The binder covers a largely hydrophobic patch on a putative hydrolase from Planctomycetota, formed by short stretches of helix and their neighbouring loops, with charged residues around the rim. All structures and outcomes here come from a prediction model, and real binding may differ.

Target sequence: MNLDPKPNDDRDERPQAGAAGPRVLRRDPAGLAVAIAVTLRVRYPECDPMRVAHHGVYASWFEIARTELLRARGLSYRDCEASGVYFVVARLSTRFRRPAAYDDLLAVEVEATASAGVKIEHRYRLLRGSELLATGETTLACVDAGGRLQPVPAALLASAAPGG

Starting design, an 85-residue minibinder: GMNLMEIFLELERLGLSPEAIRLFLAFVANGGRLPVKKSEKAIRDFERFLREHPFKDEENRRMVEKILRELKRGLRKQKRRERRQ

Structure prediction before any mutation:
Amino acid sequence: MNLDPKPNDDRDERPQAGAAGPRVLRRDPAGLAVAIAVTLRVRYPECDPMRVAHHGVYASWFEIARTELLRARGLSYRDCEASGVYFVVARLSTRFRRPAAYDDLLAVEVEATASAGVKIEHRYRLLRGSELLATGETTLACVDAGGRLQPVPAALLASAAPGG
Amino acid sequence: GMNLMEIFLELERLGLSPEAIRLFLAFVANGGRLPVKKSEKAIRDFERFLREHPFKDEENRRMVEKILRELKRGLRKQKRRERRQ
């Protein structure tokens, strides 16, 4: 890794009102972030005419959070892809409890819950203050440039006990 | 620039343990702050590995050696701070 600052990383981030950068919620024994919270504000294009967020945008919010989780671990999906390591969403589920609305300030919590073989599992919680709006889960499958399954690299494995 | 993921893939291919890989990654991700006891073992394993398994790509080898030197420097600083209590 180049230990000099990476000037391009700062240009990819946009300031959000009232938000600091991602907050680490939990680290594994090695000191790597395994759960973080990302703050975002619901934007008008993400909503229907009644200013309620479309169901489809939750997946985008989850993706933002897991992307930041990987960056908090010192890596990026962009660099993974440049190295022939790709992830595709094999499963996505969302459970909606209460709607998010235009201009809400949300916390998207993401946790890497398991990794084994060719898959990585994440869980998500979407919060407005202390109010839980939704939960989610994704399964990512690790593939090569030709779309064939391959093992998750050791650098991306979670340190949690194996699922059993 | 050097892609950190490429370095870790090469290290894994050559047989470096997942524990050492993740500790190295954690050091980089946390700005050089690691538990002293765990860091020392992983650093020793890493140094032994590099002596026994020279990289084919010299640019990657130089980068890994540079990072290892910075890890060792950081660990010495951490140990000095802990002794001053």

The binder's first helix lies along target L75, S83, V85 and P153 to A155, while its second reaches target R27, G31, L32 and R73. All mutations are in the binder, and the starting design is the first running best.

## Mutant 1

What happens with E6->D, E12->R, I21->F and M63->W? The mutant comes out far behind in the prediction, with no reliable placement on the target. Binder E6 and E12 originally hydrogen-bond with target S83 and A154, I21 rests against A155, and M63 has no steady contact. Altered reach, reversed charge or added bulk could each be responsible.

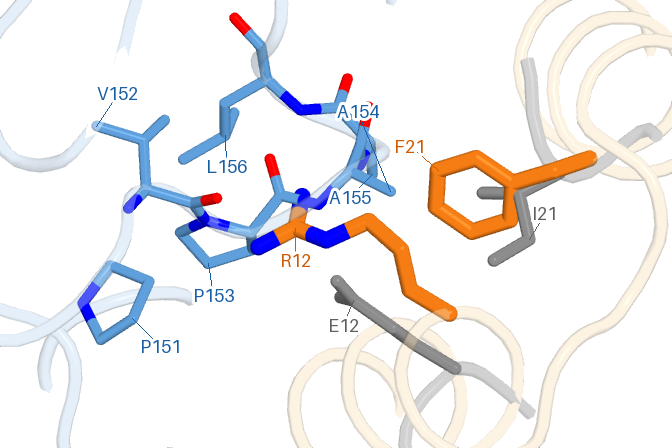
E12->R and I21->F overlaid on the earlier pose near target P153 to A155, with old side chains gray, new ones orange and target residues blue. Here and below, any dashes link polar atoms that lie close in one sampled model; the text goes by what most predictions agree on, which may be fewer bonds.

## Mutant 2

How do L4->I, I7->L, L9->K and A26->V fare together? They make a much poorer predicted binder, whose position is uncertain. The original L4 meets target L75, A26 meets L32, and I7 has no regular partner. Putting a charge where L9 touches the nonpolar target residues V85 and P153 is a plausible cause, though it is not tested alone.

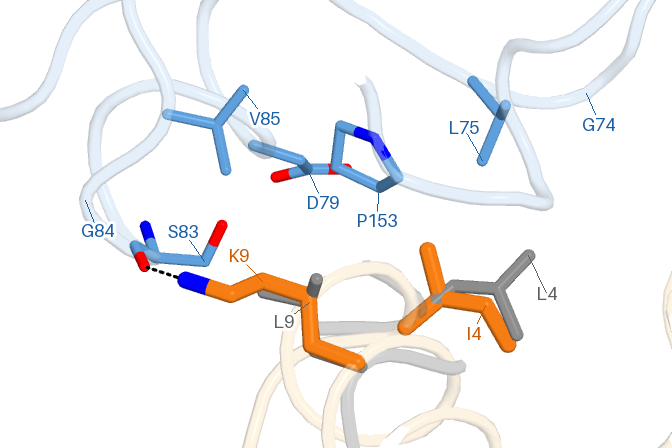
L9->K and L4->I beside target L75, V85 and P153.

## Mutant 3

What does R22->M do in the second helix? It is expected to reduce affinity sharply, and the model finds no convincing complex. Binder R22 lies against target L32, a contact that ought to suit methionine, so the missing charge may matter more than that contact suggests.

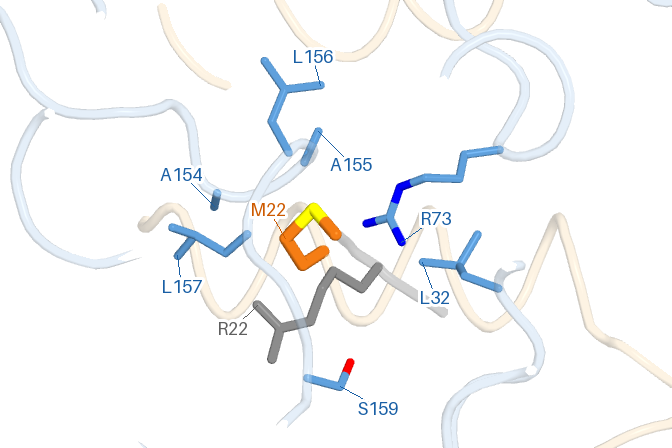
R22->M overlaid on the earlier pose near target L32 and L157.

## Mutant 4

And R22->K at the same position? This mutant comes out level in the prediction and is not kept. Lysine preserves the contact with target L32 and adds a salt bridge to D28, while binder L4 loses touch with target L75. Its tolerance suggests that a long, positively charged side chain suits this spot.

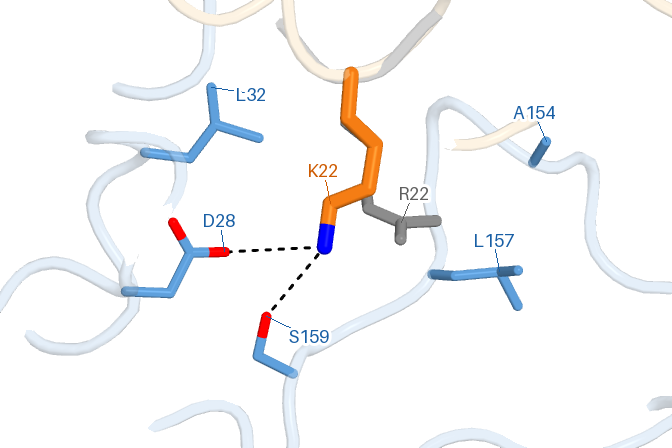
R22->K with target D28 and L32.

## Mutant 5

Where do E12->T, I21->M, R22->I and V28->L leave the design? It falls far behind in the prediction and has no dependable pose. The original E12, I21 and R22 meet target A154, A155 and L32 respectively, while V28 has no steady partner. Position 22 again loses its charge, but the other mutations may contribute.

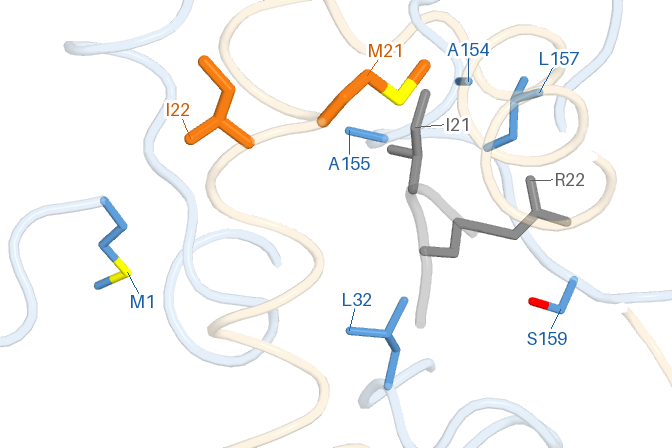
R22->I and I21->M overlaid on the earlier pose near target L32, A154 and A155.

## Mutant 6

What about an aromatic ring, with R22->F? The result is a far poorer predicted binder that the model cannot place with confidence. Phenylalanine could in principle cover target L32, yet it fares like methionine, supporting the inference that hydrophobicity alone does not serve here.

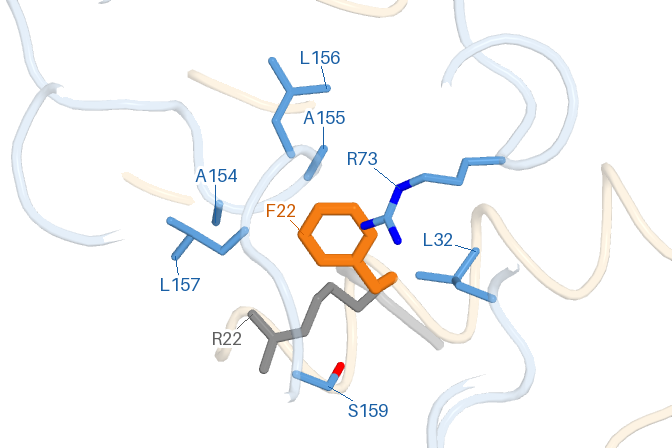
R22->F overlaid on the earlier pose near target L32 and L157.

## Mutant 7

What follows from L9->A in the first helix? This mutation is expected to reduce affinity. Leucine reaches target V85 and P153, whereas alanine holds neither, and binder N3 also loses its hydrogen bond to target S83. A methyl group seems too short to cover this nonpolar surface.

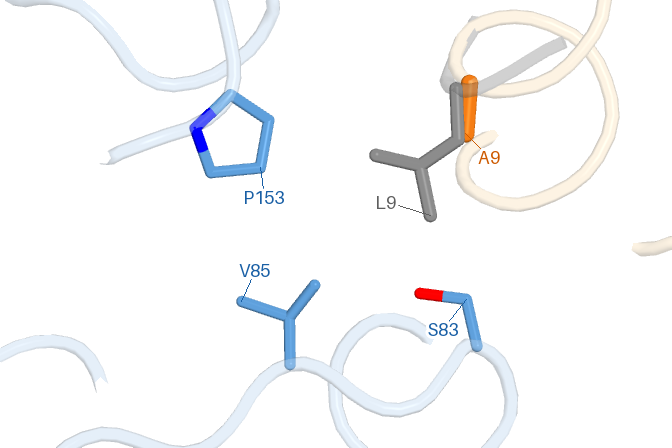
L9->A facing target S83, V85 and P153.

## Mutant 8

How does the second helix take L25->D? The mutant lands far behind in the prediction, with no trustworthy binding pose. Binder L25 sits among target L32, G74, L75 and A155. Aspartate there would probably shed water without finding a partner for its charge.

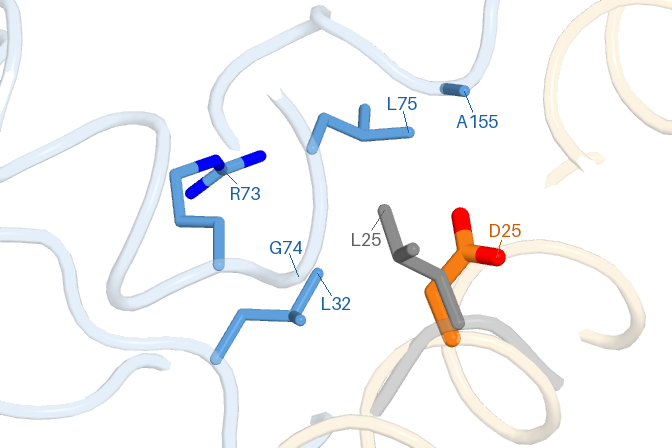
L25->D overlaid on the earlier pose among target L32, G74, L75 and A155.

## Mutant 9

What is the effect of M63->V in the fourth helix? Expected affinity is essentially unchanged, and the running best stays. Neither side chain contacts the target consistently. Binder L4 again parts from target L75, apparently at little cost.

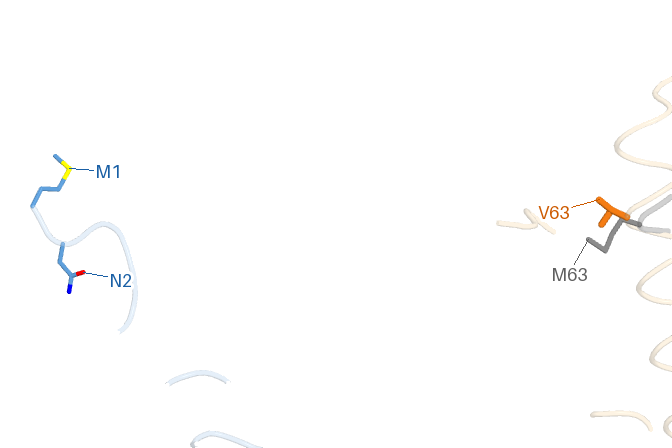
M63->V with target M1 and N2.

## Mutant 10

What comes of swapping isomers, with L23->I? The two designs are about even in the prediction, so the mutation is set aside. Both side chains only graze target A30, which probably leaves their shape unimportant. The contact between binder L4 and target L75 disappears here too.

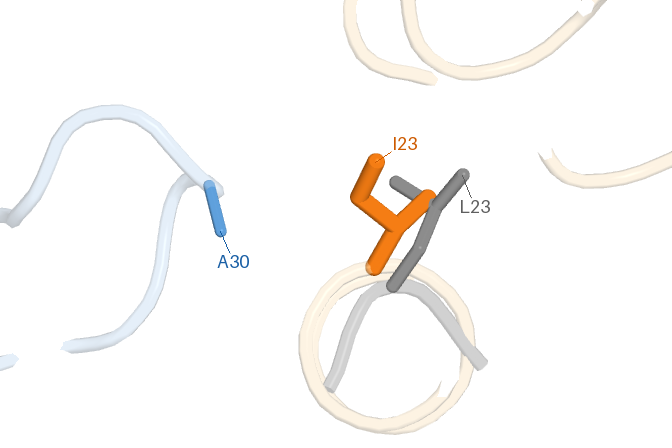
L23->I next to target A30.

## Mutant 11

What does an added hydroxyl do, in F8->Y? It gives a poorer predicted binder. Tyrosine retains phenylalanine's contact with target A155 and hydrogen-bonds to that residue's backbone, while binder R22 gains a bond to the backbone of target A154. These added contacts do not explain the decline.

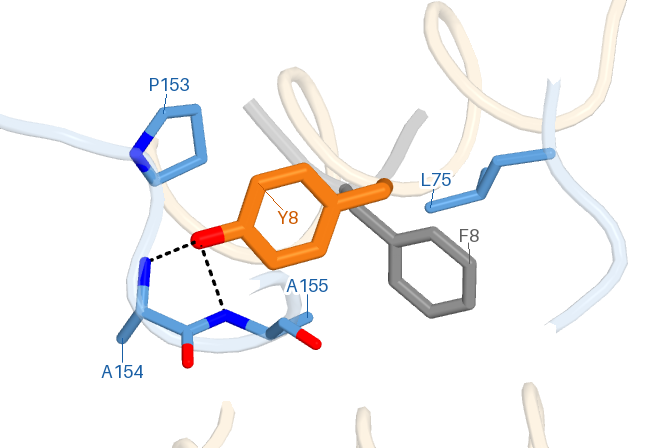
F8->Y near target L75 and A155.

## Mutant 12

How does the set I7->Y, F8->W, A26->I and A29->S perform? It is expected to reduce affinity greatly, and the binder's placement becomes unreliable. Originally F8, A26 and A29 touch target A155, L32 and R73 respectively, with I7 making no lasting contact. Every replacement is larger, so crowding is possible, but no single mutation can be blamed.

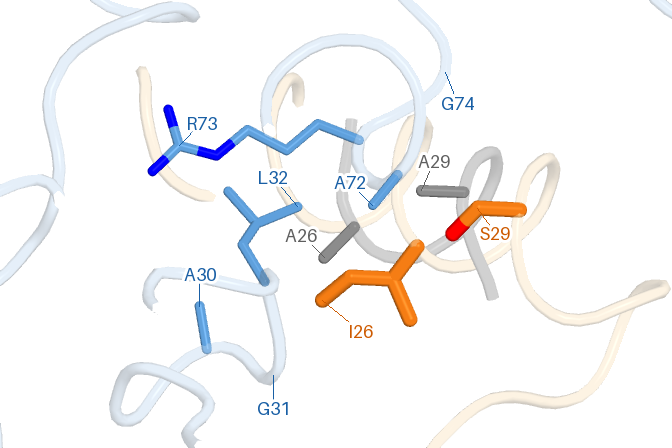
A29->S and A26->I near target G31, L32 and R73.

## Mutant 13

What do L9->R, E12->Q, L25->K and E70->H bring? This mutant is a much poorer predicted binder, with no well-supported pose. Charges replace the leucines facing target V85 and P153 on one side and L32 and L75 on the other, which is probably costly. The roles of Q12, near target A154, and H70, at a position without steady contact, cannot be separated out.

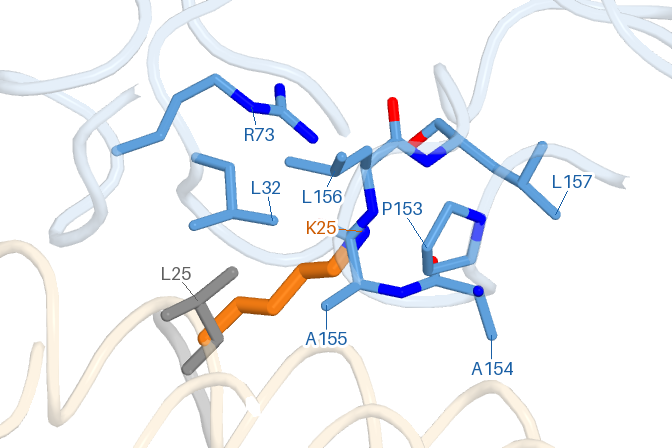
L25->K overlaid on the earlier pose near target L32, R73 and A155.

## Mutant 14

What is the outcome of L9->F, N30->M, L34->V and E70->D? The design comes out well behind in the prediction, and its position on the target is unresolved. Methionine cannot reproduce the side-chain hydrogen bonding of binder N30, which links to target R27 and G31, and phenylalanine may be too bulky against V85 and P153. Binder L34 and E70 have little or no contact to lose.

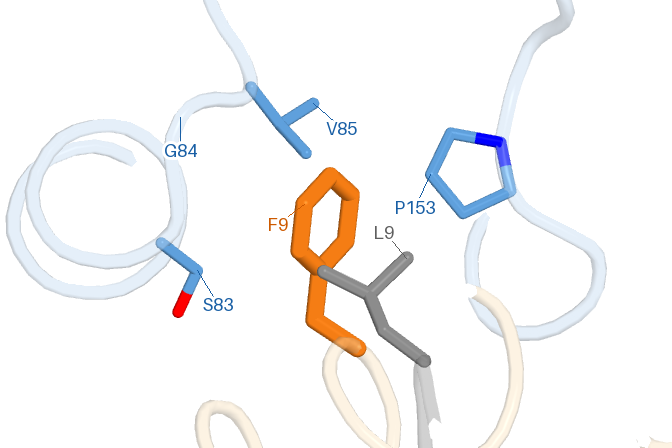
L9->F overlaid on the earlier pose beside target V85 and P153.

## Mutant 15

How do L4->N, F8->Y, L25->A and K38->Q work together? The mutant comes out far ahead in the prediction and becomes the running best, carrying all four mutations forward.

Binder N4 exchanges leucine's contact with target L75 for a hydrogen bond to the G74 backbone. Y8 now touches L75 as well as A155, while A25 withdraws to light contact with L32 and R73. Q38, like the lysine before it, merely brushes target P29. Elsewhere, binder R22 gains contact with target L157, and N3 loses its bond to S83.

Since F8->Y alone is unfavorable, tyrosine may need the room freed by the two leucines, although no mutation can be credited individually. Alanine's acceptance at 25 also suggests that aspartate's problem is its charge more than the loss of leucine.

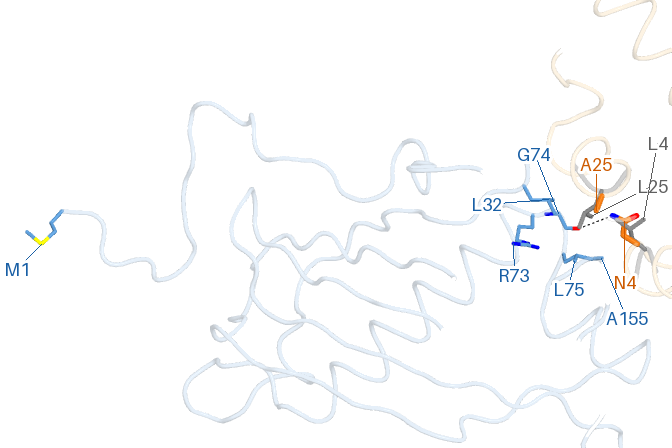
L25->A and L4->N near target L32, R73, G74 and L75.

## Mutant 16

What does removing a methyl group do, in A26->G? It is expected to enhance affinity, and this mutant becomes the running best. Alanine presses against target G31 and L32, whereas glycine only skims A30 and L32. Binder A25 now settles against L32 as R22 leaves it. Glycine usually destabilizes a helix, but here it may let the helix sit closer.

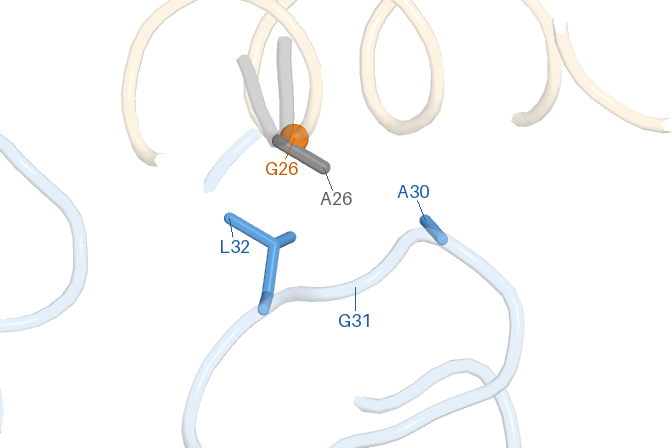
A26->G beside target A30, G31 and L32.

## What the target wants

The best design overall is mutant 16, a far better predicted binder than the start, with a confidently modelled interface. It carries L4->N, F8->Y, L25->A, A26->G and K38->Q.

Final sequence: GMNNMEIYLELERLGLSPEAIRLFAGFVANGGRLPVKQSEKAIRDFERFLREHPFKDEENRRMVEKILRELKRGLRKQKRRERRQ

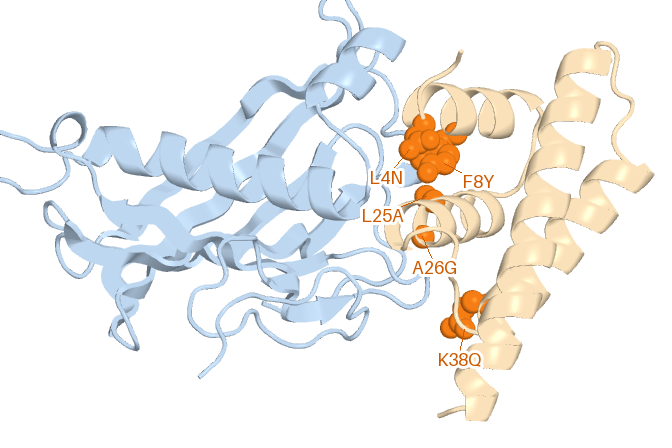
The final complex, with the target pale blue, the binder pale orange and the mutated side chains as orange spheres.

The predictions favor a hydrophobic centre. Binder M5 meets target L75, C80, S83, P153 and L156, L9 covers V85 and P153, and I21 meets A155. Tyrosine at 8 spans L75 and A155, but is favored only in the combination that includes smaller residues at 4 and 25. Facing target L32, alanine at 25 and glycine at 26 are the preferred pair.

Around this centre, the modelled interface uses polar side chains. Binder N3, N4, E12, N30 and Q38 hydrogen-bond to the target backbone at D79, G74, A154, G31 and P29 respectively, and N30 also reaches R27. Position 22 does best with arginine or lysine, even though it has no steady contact in the final model.

The predictions argue against hydrophobic replacements at 22, shortening L9 to alanine, and a negative charge at 25. On the weaker evidence of combined mutations, they also disfavor positive charges at 9 or 25 and added bulk at 26.